# Redesigning a minibinder for a putative secreted protein from Ogataea

The target is a putative secreted protein from Ogataea, or possibly one domain of it.

Target sequence: MFNSCIRSAFKRSFSALTVQNPPEVILSPPRGHNSLLMISTASQLEASIDGLIKLNKSIPSLQLVYFCVDSILNSRDAVSECWFEDKMILQACKKFEPSKDKSTPQSGTVELELTGCDIVLPLAHTMFQNTLPATCFFVDNENPHNWKNLSLLRVQLPYIKSSHFNYYNCLVELPLEKDPAQEYIVTEHEGNMIKTINMVPASQYLIENEHVQKSKNALFFKLYNGTQTPDYMESYHRITVGGLGWGEKQGYLVLDQNVGSLDHKKLRLYQHRPETAVHYDRNKKSLVLECSTEQQNYRPAGSKTPIVSNQIGLGSEAGFKLNDVWHTSQGEVVQIQVT

Starting binder: MKSEMRFILNGNKLRVEVDGEVYEFDVSDPEEFERFKDLLAEVISKDKGKPLTVDNSTVPEKVKINGEEITRAVFRFKHGNRYREHLIIRFEKE

Modelled complex:
Amino acid sequence: MFNSCIRSAFKRSFSALTVQNPPEVILSPPRGHNSLLMISTASQLEASIDGLIKLNKSIPSLQLVYFCVDSILNSRDAVSECWFEDKMILQACKKFEPSKDKSTPQSGTVELELTGCDIVLPLAHTMFQNTLPATCFFVDNENPHNWKNLSLLRVQLPYIKSSHFNYYNCLVELPLEKDPAQEYIVTEHEGNMIKTINMVPASQYLIENEHVQKSKNALFFKLYNGTQTPDYMESYHRITVGGLGWGEKQGYLVLDQNVGSLDHKKLRLYQHRPETAVHYDRNKKSLVLECSTEQQNYRPAGSKTPIVSNQIGLGSEAGFKLNDVWHTSQGEVVQIQVT
Amino acid sequence: MKSEMRFILNGNKLRVEVDGEVYEFDVSDPEEFERFKDLLAEVISKDKGKPLTVDNSTVPEKVKINGEEITRAVFRFKHGNRYREHLIIRFEKE
């Protein structure tokens, strides 16, 4: 006769919960859990910190990691909790350095390592919290950086293994020119500035494109080297400046600063279409990475949203990095199924 | 530099003090709430040296922090497509 005792011999990797629009944050550790990863949107920042302070007072040995993000599971008002049976490994951290230049935004970054993938997420900018641009800290009472606000935190998550990746975006391909079979290659560049494509001034491909001229929607280049890759590893980079140069820069296009090497990269043109949003599976145990959209709003007062079991969200308006690929278009989502 | 701002909310009547000047708003009136957001954008833009606008916000809401009920709101500021900051305002009572 088999019974539940056989299953209790296997450690559970984690327990996850997301609560949208909670009226308050109440943290109750599951039995046998020794660490908490807590993530909140800015609207839940104060309540989350209060809950963590109370939890630390009642269970001083519990390890805590907290950071504030732009969105969670397509919501600007939510809290994700992830409980582990073992402590997370705090691999690296950096404190914020005081800044005298208030006109330049500072940012915080968290790096999460799990089996099968690495995640880099730029944090939400928060004001009034210790005058620092972002809120991220850990509680590990014998560590000298206990409770200190951090600009960088790298954490290895115990027992989480990635198994399947679902990718979604809000991008639609536009033809660069007449022949869709022709390849378009970066032929001259300087850093993130594309000077020529197929030996032609780069901006010419946008200025002469009627589909581009009819819309003000954001434009992206898909960058690739001809190798087939899974869709969640495809690289799309925003075109931030084009055709407005002075002198010789008049023909250039500038990509966002998260671009890697442009040497011999091939190009396809895409346009952002926010109305093409897609749904991901809410029933899968997962980490959901998102590039937060401008259209995501804070909830109306008094509204309720569902509790989502077995999922946590990580959203940034600046996008996210999954392994070696930055995802920076608004509405990009990677759902990482985990075990 | 922090702006010298105070935010006092009694019912729906918001009093904002900015460097000694006083502004009053009815936060239940959408047009007056937009005027309040414009004032925030003006003050923060001057402080940051950038033209910022409030592109999203909560209304003032009661939440429970450390067993106490407080009233706060969250404002998202935007400059172009790259600059976002969240301002969290905890409102005082008279």

All structures and binding outcomes here are computational predictions, not measurements.

## Round 1: binder positions 5 and 56

Arginine in place of Met5 and aspartate in place of Asn56 together far outperform the starting design in silico, making this variant the parent. Loop residue 5, previously without a steady partner, now grazes the target's Asn130. On strand 4, Asp56 still lies against the target's Asn297 and Tyr298, but its hydrogen bonding moves from Gln296 and Asn297 to the Tyr298 backbone. Aspartate may suit a backbone donor there, though either change could explain the gain.

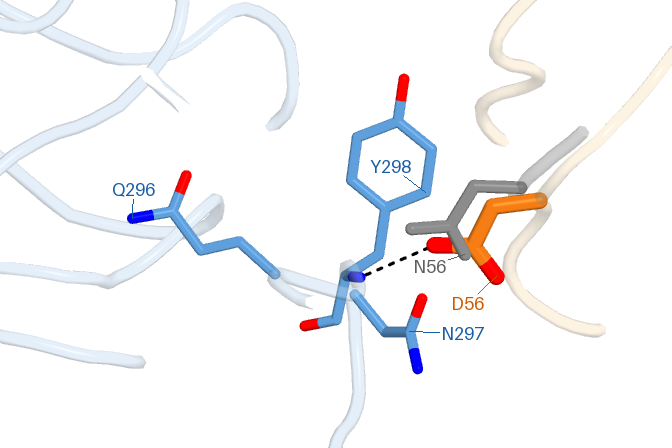
Aspartate in place of Asn56 beside target Gln296, Asn297 and Tyr298, with the old side chain gray, the new one orange and target residues blue. Only one of the repeated predictions is pictured each time, with dashes for its possible hydrogen bonds; only those that persist from model to model count as bonds in the text.

## Round 2: binder positions 56 and 86

With serine in place of Asp56 and asparagine in place of His86, the design scores below the parent, which stays. Ser56 loses the target's Asn297 and the bond to the Tyr298 backbone. On strand 7, Asn86 preserves backbone pairing with the target's His125 and Met127 but gives up the histidine's hydrogen bond to Asp70 and its packing against Thr126 and Tyr298. Both replacements may be too small.

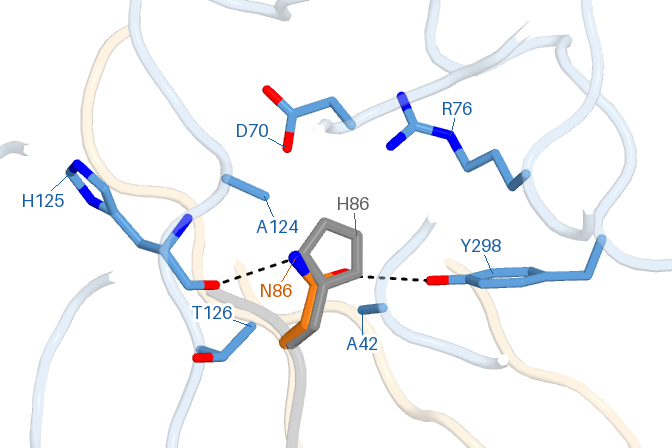
Asparagine in place of His86, with target Ala42, Asp70, Thr126 and Tyr298.

## Round 3: binder positions 5 and 65

Glutamine in place of Arg5, paired with arginine in place of Ile65, is predicted to be strongly deleterious and is dropped. Ile65, on strand 5, rests against the target helix at Glu46, Ala47 and Asp50. Arginine finds no steady partner despite those acids, Gln5 loses touch with the target's Asn130, and the binder shifts. The helix may favor compact packing over complementary charge.

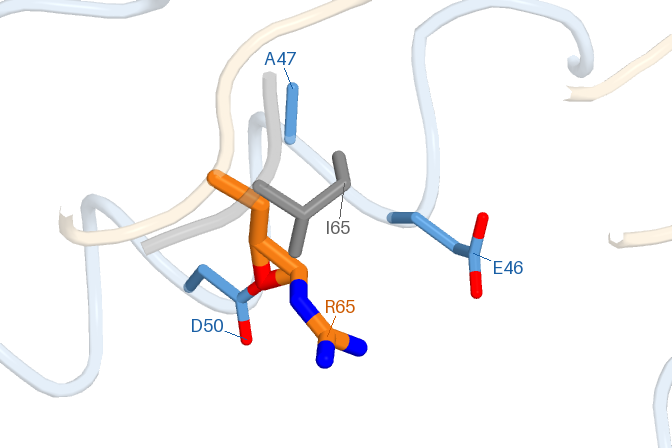
Arginine in place of Ile65, with target Glu46, Ala47 and Asp50.

## Round 4: binder positions 48 and 88

Valine in place of Lys48 and histidine in place of Ile88 prove far inferior by the score, so the parent stands. Residue 48, in helix 1, moves from the target's Met127 to Ser103. On strand 7, His88 keeps the target's Phe128, adds Leu45 and bonds to the Ala42 backbone, but loses backbone pairing with Gln129. A polar ring may be poorly suited to these hydrophobic neighbors.

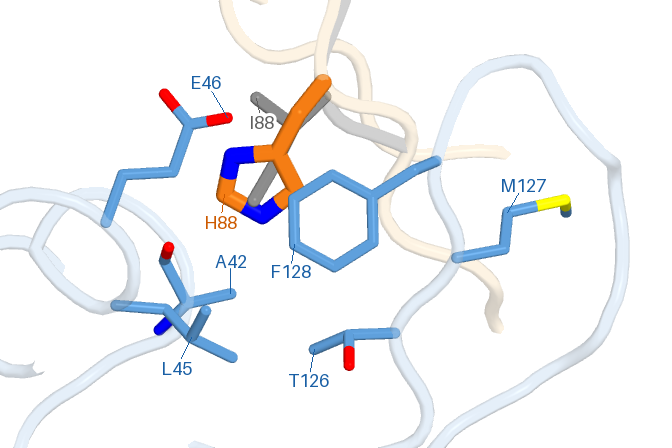
Histidine in place of Ile88, with target Ala42, Leu45, Met127 and Phe128.

## Round 5: binder positions 82 and 86

A variant with tryptophan in place of Arg82 and serine in place of His86 badly underperforms in silico and is set aside. Loop residue 82 has no steady target contact in either form. Ser86 retains the backbone pairing and a hydrogen bond to the target's Tyr298, but loses Asp70 and the packing against Ala42 and Tyr298. As in round 2, the histidine ring seems to supply something smaller side chains cannot.

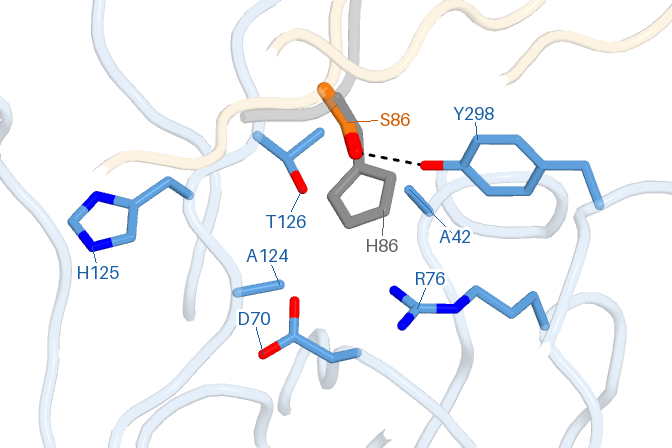
Serine in place of His86, with target Ala42, Asp70, Thr126 and Tyr298.

## Round 6: binder positions 56 and 88

Asparagine in place of Asp56 and leucine in place of Ile88 score far below the parent, and neither is kept. Asn56 regains hydrogen bonds to the target's Gln296 and Asn297, while the binder's Arg76 loses its own bond to Gln296. Leu88 touches the target's Leu45 and Phe128 but lacks backbone pairing with Gln129. Isoleucine's branching generally favors strands, which may matter, although these contacts do not readily explain so large a drop.

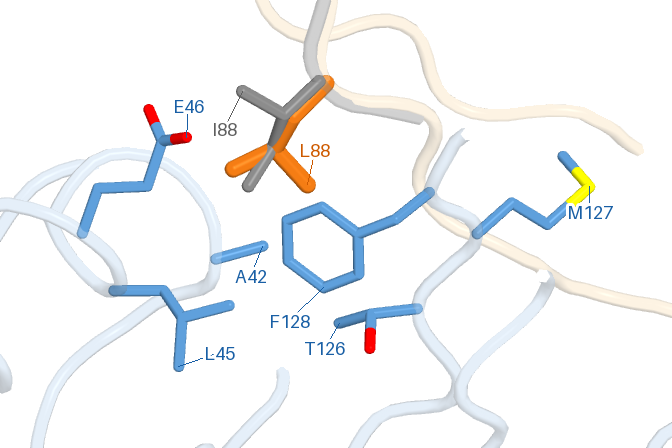
Leucine in place of Ile88, with target Leu45, Met127 and Phe128.

## Round 7: binder positions 5 and 47

Putting leucine in place of Arg5 and tryptophan in place of Asp47 is predicted to be highly deleterious, leaving the parent unchanged. Trp47 reaches from helix 1 to the target's Thr131, where aspartate had no steady contact. Leu5, like glutamine earlier, loses the light touch on the target's Asn130. Arginine's reach may be useful, but the size of the loss remains unexplained.

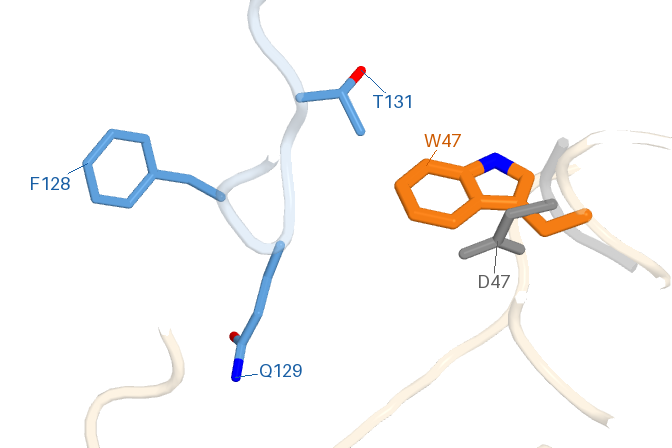
Tryptophan in place of Asp47, with target Phe128, Gln129 and Thr131.

## Round 8: binder positions 87 and 90

Aspartate in place of Leu87 and lysine in place of Arg90, both on strand 7, are much inferior by the score and go no further. Leucine lies against the target's Met127 and Phe128, whereas aspartate only brushes Phe128. Lys90 preserves the salt bridge to the target's Glu46 but loses a backbone bond to Gln129. Placing a charge beside that hydrophobic pair is the likelier cost.

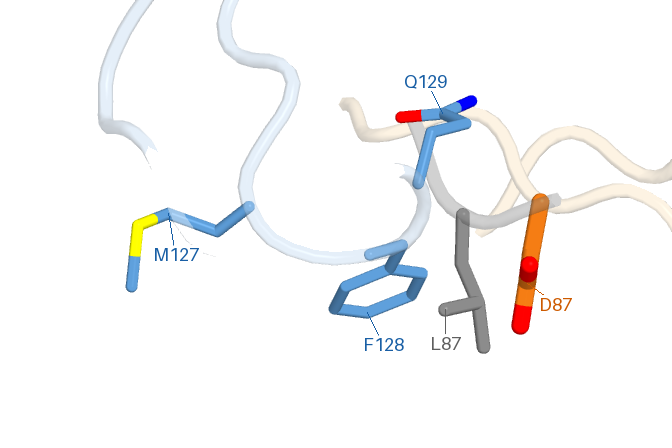
Aspartate in place of Leu87, with target Met127, Phe128 and Gln129.

## Round 9: binder positions 74 and 76

The design with methionine in place of Val74 and aspartate in place of Arg76, both on strand 6, scores well below the parent and is discarded. Met74 adds the target's Ala42 to valine's contacts with Ser43 and Tyr298. The binder's Arg76 sits near the target's own Arg76, so aspartate removes a like-charge pairing. It also bonds to the target's Tyr298, but forfeits arginine's hydrogen bonds to the Glu294 and Gln296 backbones, which may matter more.

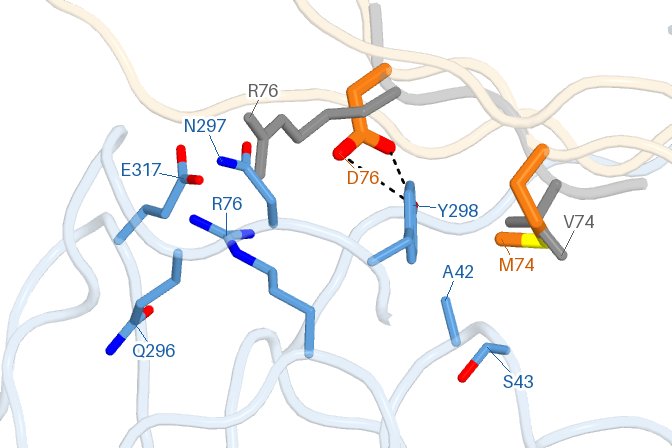
Aspartate in place of Arg76 and methionine in place of Val74, with target Ala42, Ser43, Arg76, Gln296 and Tyr298.

## Round 10: binder positions 4 and 84

Lysine in place of Glu4 and isoleucine in place of Arg84 are predicted to be beneficial, and both enter the new parent. Loop residue 4 has no steady target contact before or after. On strand 7, residue 84 exchanges packing against the target's His125 for Glu317. Isoleucine may steady the strand, but the contacts offer no clear explanation.

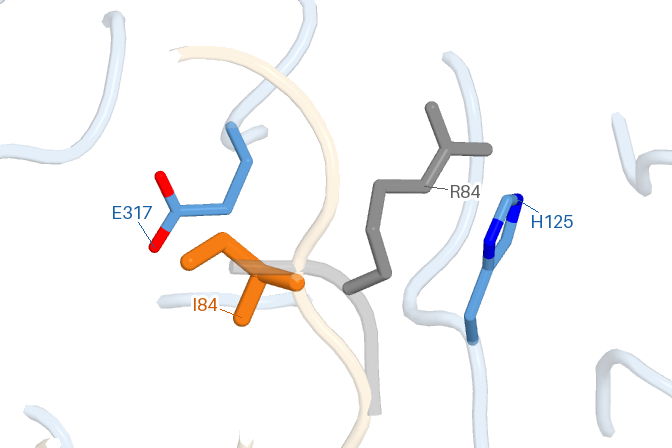
Isoleucine in place of Arg84, with target His125 and Glu317.

## Round 11: binder positions 76 and 78

Glutamate in place of Arg76 and glutamine in place of Lys78 underperform by a wide margin in silico, so the parent remains. Glu76 forms a salt bridge with the target's Arg76 yet, like aspartate, loses the backbone bonds to Glu294 and Gln296. Further along strand 6, Gln78 gives up lysine's salt bridge to the target's Glu294. This loop appears to prefer long, positive hydrogen-bond donors.

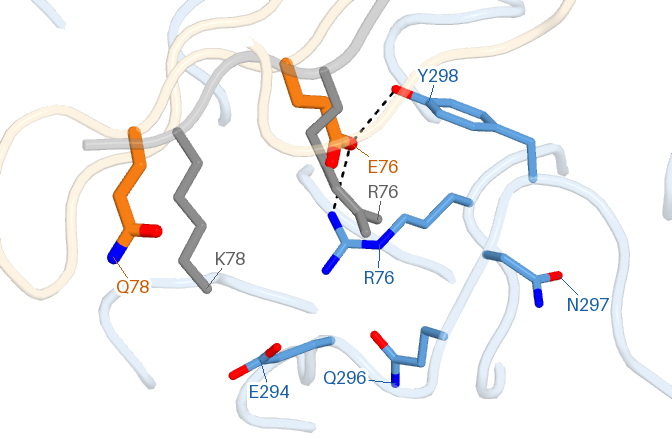
Glutamate in place of Arg76 and glutamine in place of Lys78, with target Arg76, Glu294, Gln296 and Tyr298.

## Round 12: binder positions 65 and 66

With arginine in place of Ile65 and tryptophan in place of Asn66, the variant is far inferior by the score and is not retained. Of isoleucine's partners on the target helix, Arg65 keeps only Ala47. In the adjoining loop, Trp66 touches the target's Gly51 but loses the backbone hydrogen bond to Asp50. Larger side chains seem to loosen the fit here.

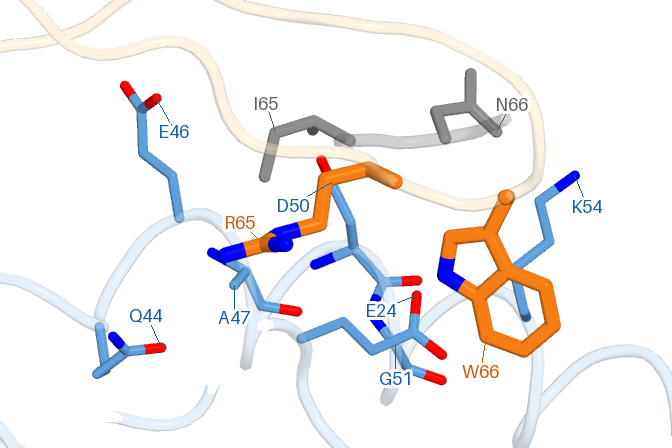
Arginine in place of Ile65 and tryptophan in place of Asn66, with target Glu46, Ala47, Asp50 and Gly51.

## Round 13: binder positions 64 and 86

Histidine in place of Lys64, combined with leucine in place of His86, scores far below the parent and is dropped. The prediction cannot place this binder reliably, so its contacts are unknown. Lys64, on strand 5, only skims the target's Pro23 and Glu24, while His86 hydrogen-bonds to Asp70 and Tyr298. Leucine's side chain cannot make those bonds, making it the stronger suspect.

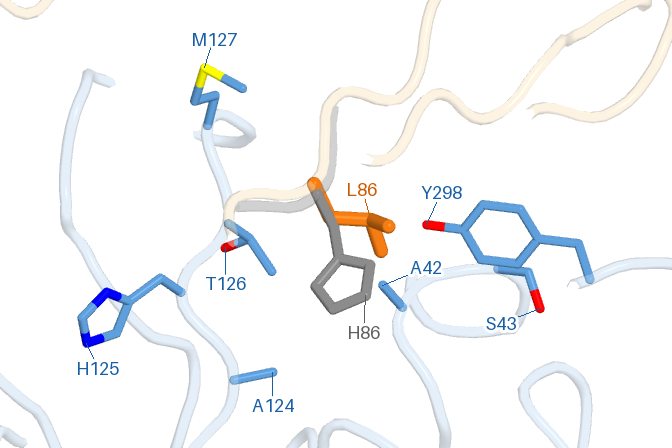
Leucine in place of His86, laid onto the parent's pose, with target Ala42, His125, Thr126, Met127 and Tyr298.

## Round 14: binder positions 57 and 88

Methionine in place of Ser57 and tyrosine in place of Ile88 are predicted to be very deleterious, and the parent carries on. Residue 57, on strand 4, just grazes the target's Tyr298 either way. Tyr88 keeps the target's Phe128 and hydrogen-bonds to Glu46, but leaves Leu45, and the binder shifts. Alongside the histidine and leucine variants, this suggests a site particular about shape.

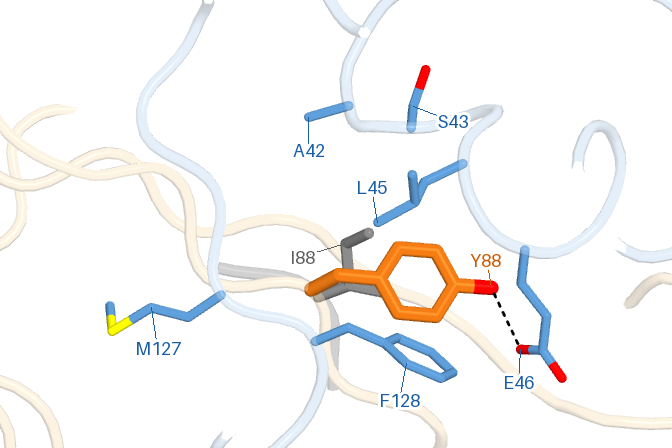
Tyrosine in place of Ile88, with target Leu45, Glu46, Met127 and Phe128.

## Round 15: binder positions 48 and 64

Leucine in place of Lys48 and valine in place of Lys64 outperform the parent in silico, and both are kept. Residue 48 trades the target's Met127 for Pro133, a plausible nonpolar partner that valine missed in round 4. Val64 only brushes the target's Glu24, though it may suit its strand. The binder's Arg5 also gains hydrogen bonds to the target's Gln129 and Asn130. The credit cannot be divided between the changes.

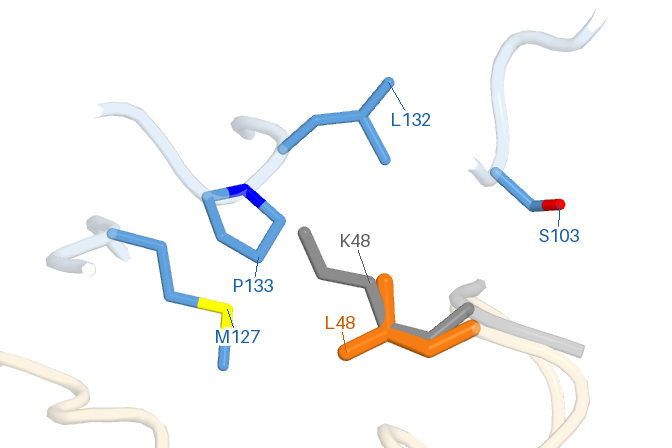
Leucine in place of Lys48, with target Ser103, Met127, Leu132 and Pro133.

## What this target wants

The best design comes from round 15 and scores far above the start, with a confidently predicted interface. It carries Lys4, Arg5, Leu48, Asp56, Val64 and Ile84.

Final binder: MKSKRRFILNGNKLRVEVDGEVYEFDVSDPEEFERFKDLLAEVISKDLGKPLTVDDSTVPEKVVINGEEITRAVFRFKHGNRYIEHLIIRFEKE

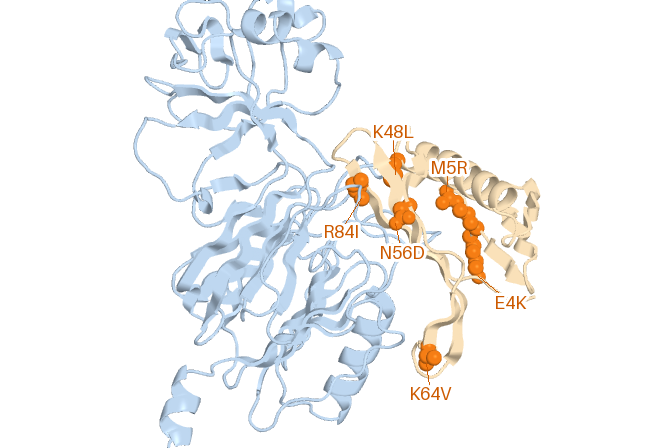
The final complex, with the target pale blue, the binder pale orange and side chains that differ from the start as orange spheres.

Every change was tested in a pair, so individual preferences are inferences. The predictions favor a binder strand paired with the target's backbone at His125 and Met127. On that strand they favor histidine at 86 to bond with the target's Asp70 and Tyr298, hydrophobic leucine at 87 against Met127 and Phe128, and branched isoleucine at 88 beside Phe128. The binder's Arg90 adds a salt bridge to the target's Glu46.

Around the target's Glu294 to Arg299 loop, they favor aspartate at binder position 56 and long, positive side chains at 76 and 78. Against the target helix, they favor compact Ile65 and Asn66. At the margins, the binder's Arg5 reaches the target's Gln129 and Asn130, and its Leu48 meets Pro133.

The predictions disfavor replacing the binder's His86 or Ile88, putting an acid at 76 or 87, and adding bulk at 65 and 66. Matching a nearby charge is not enough when it costs packing or backbone hydrogen bonds.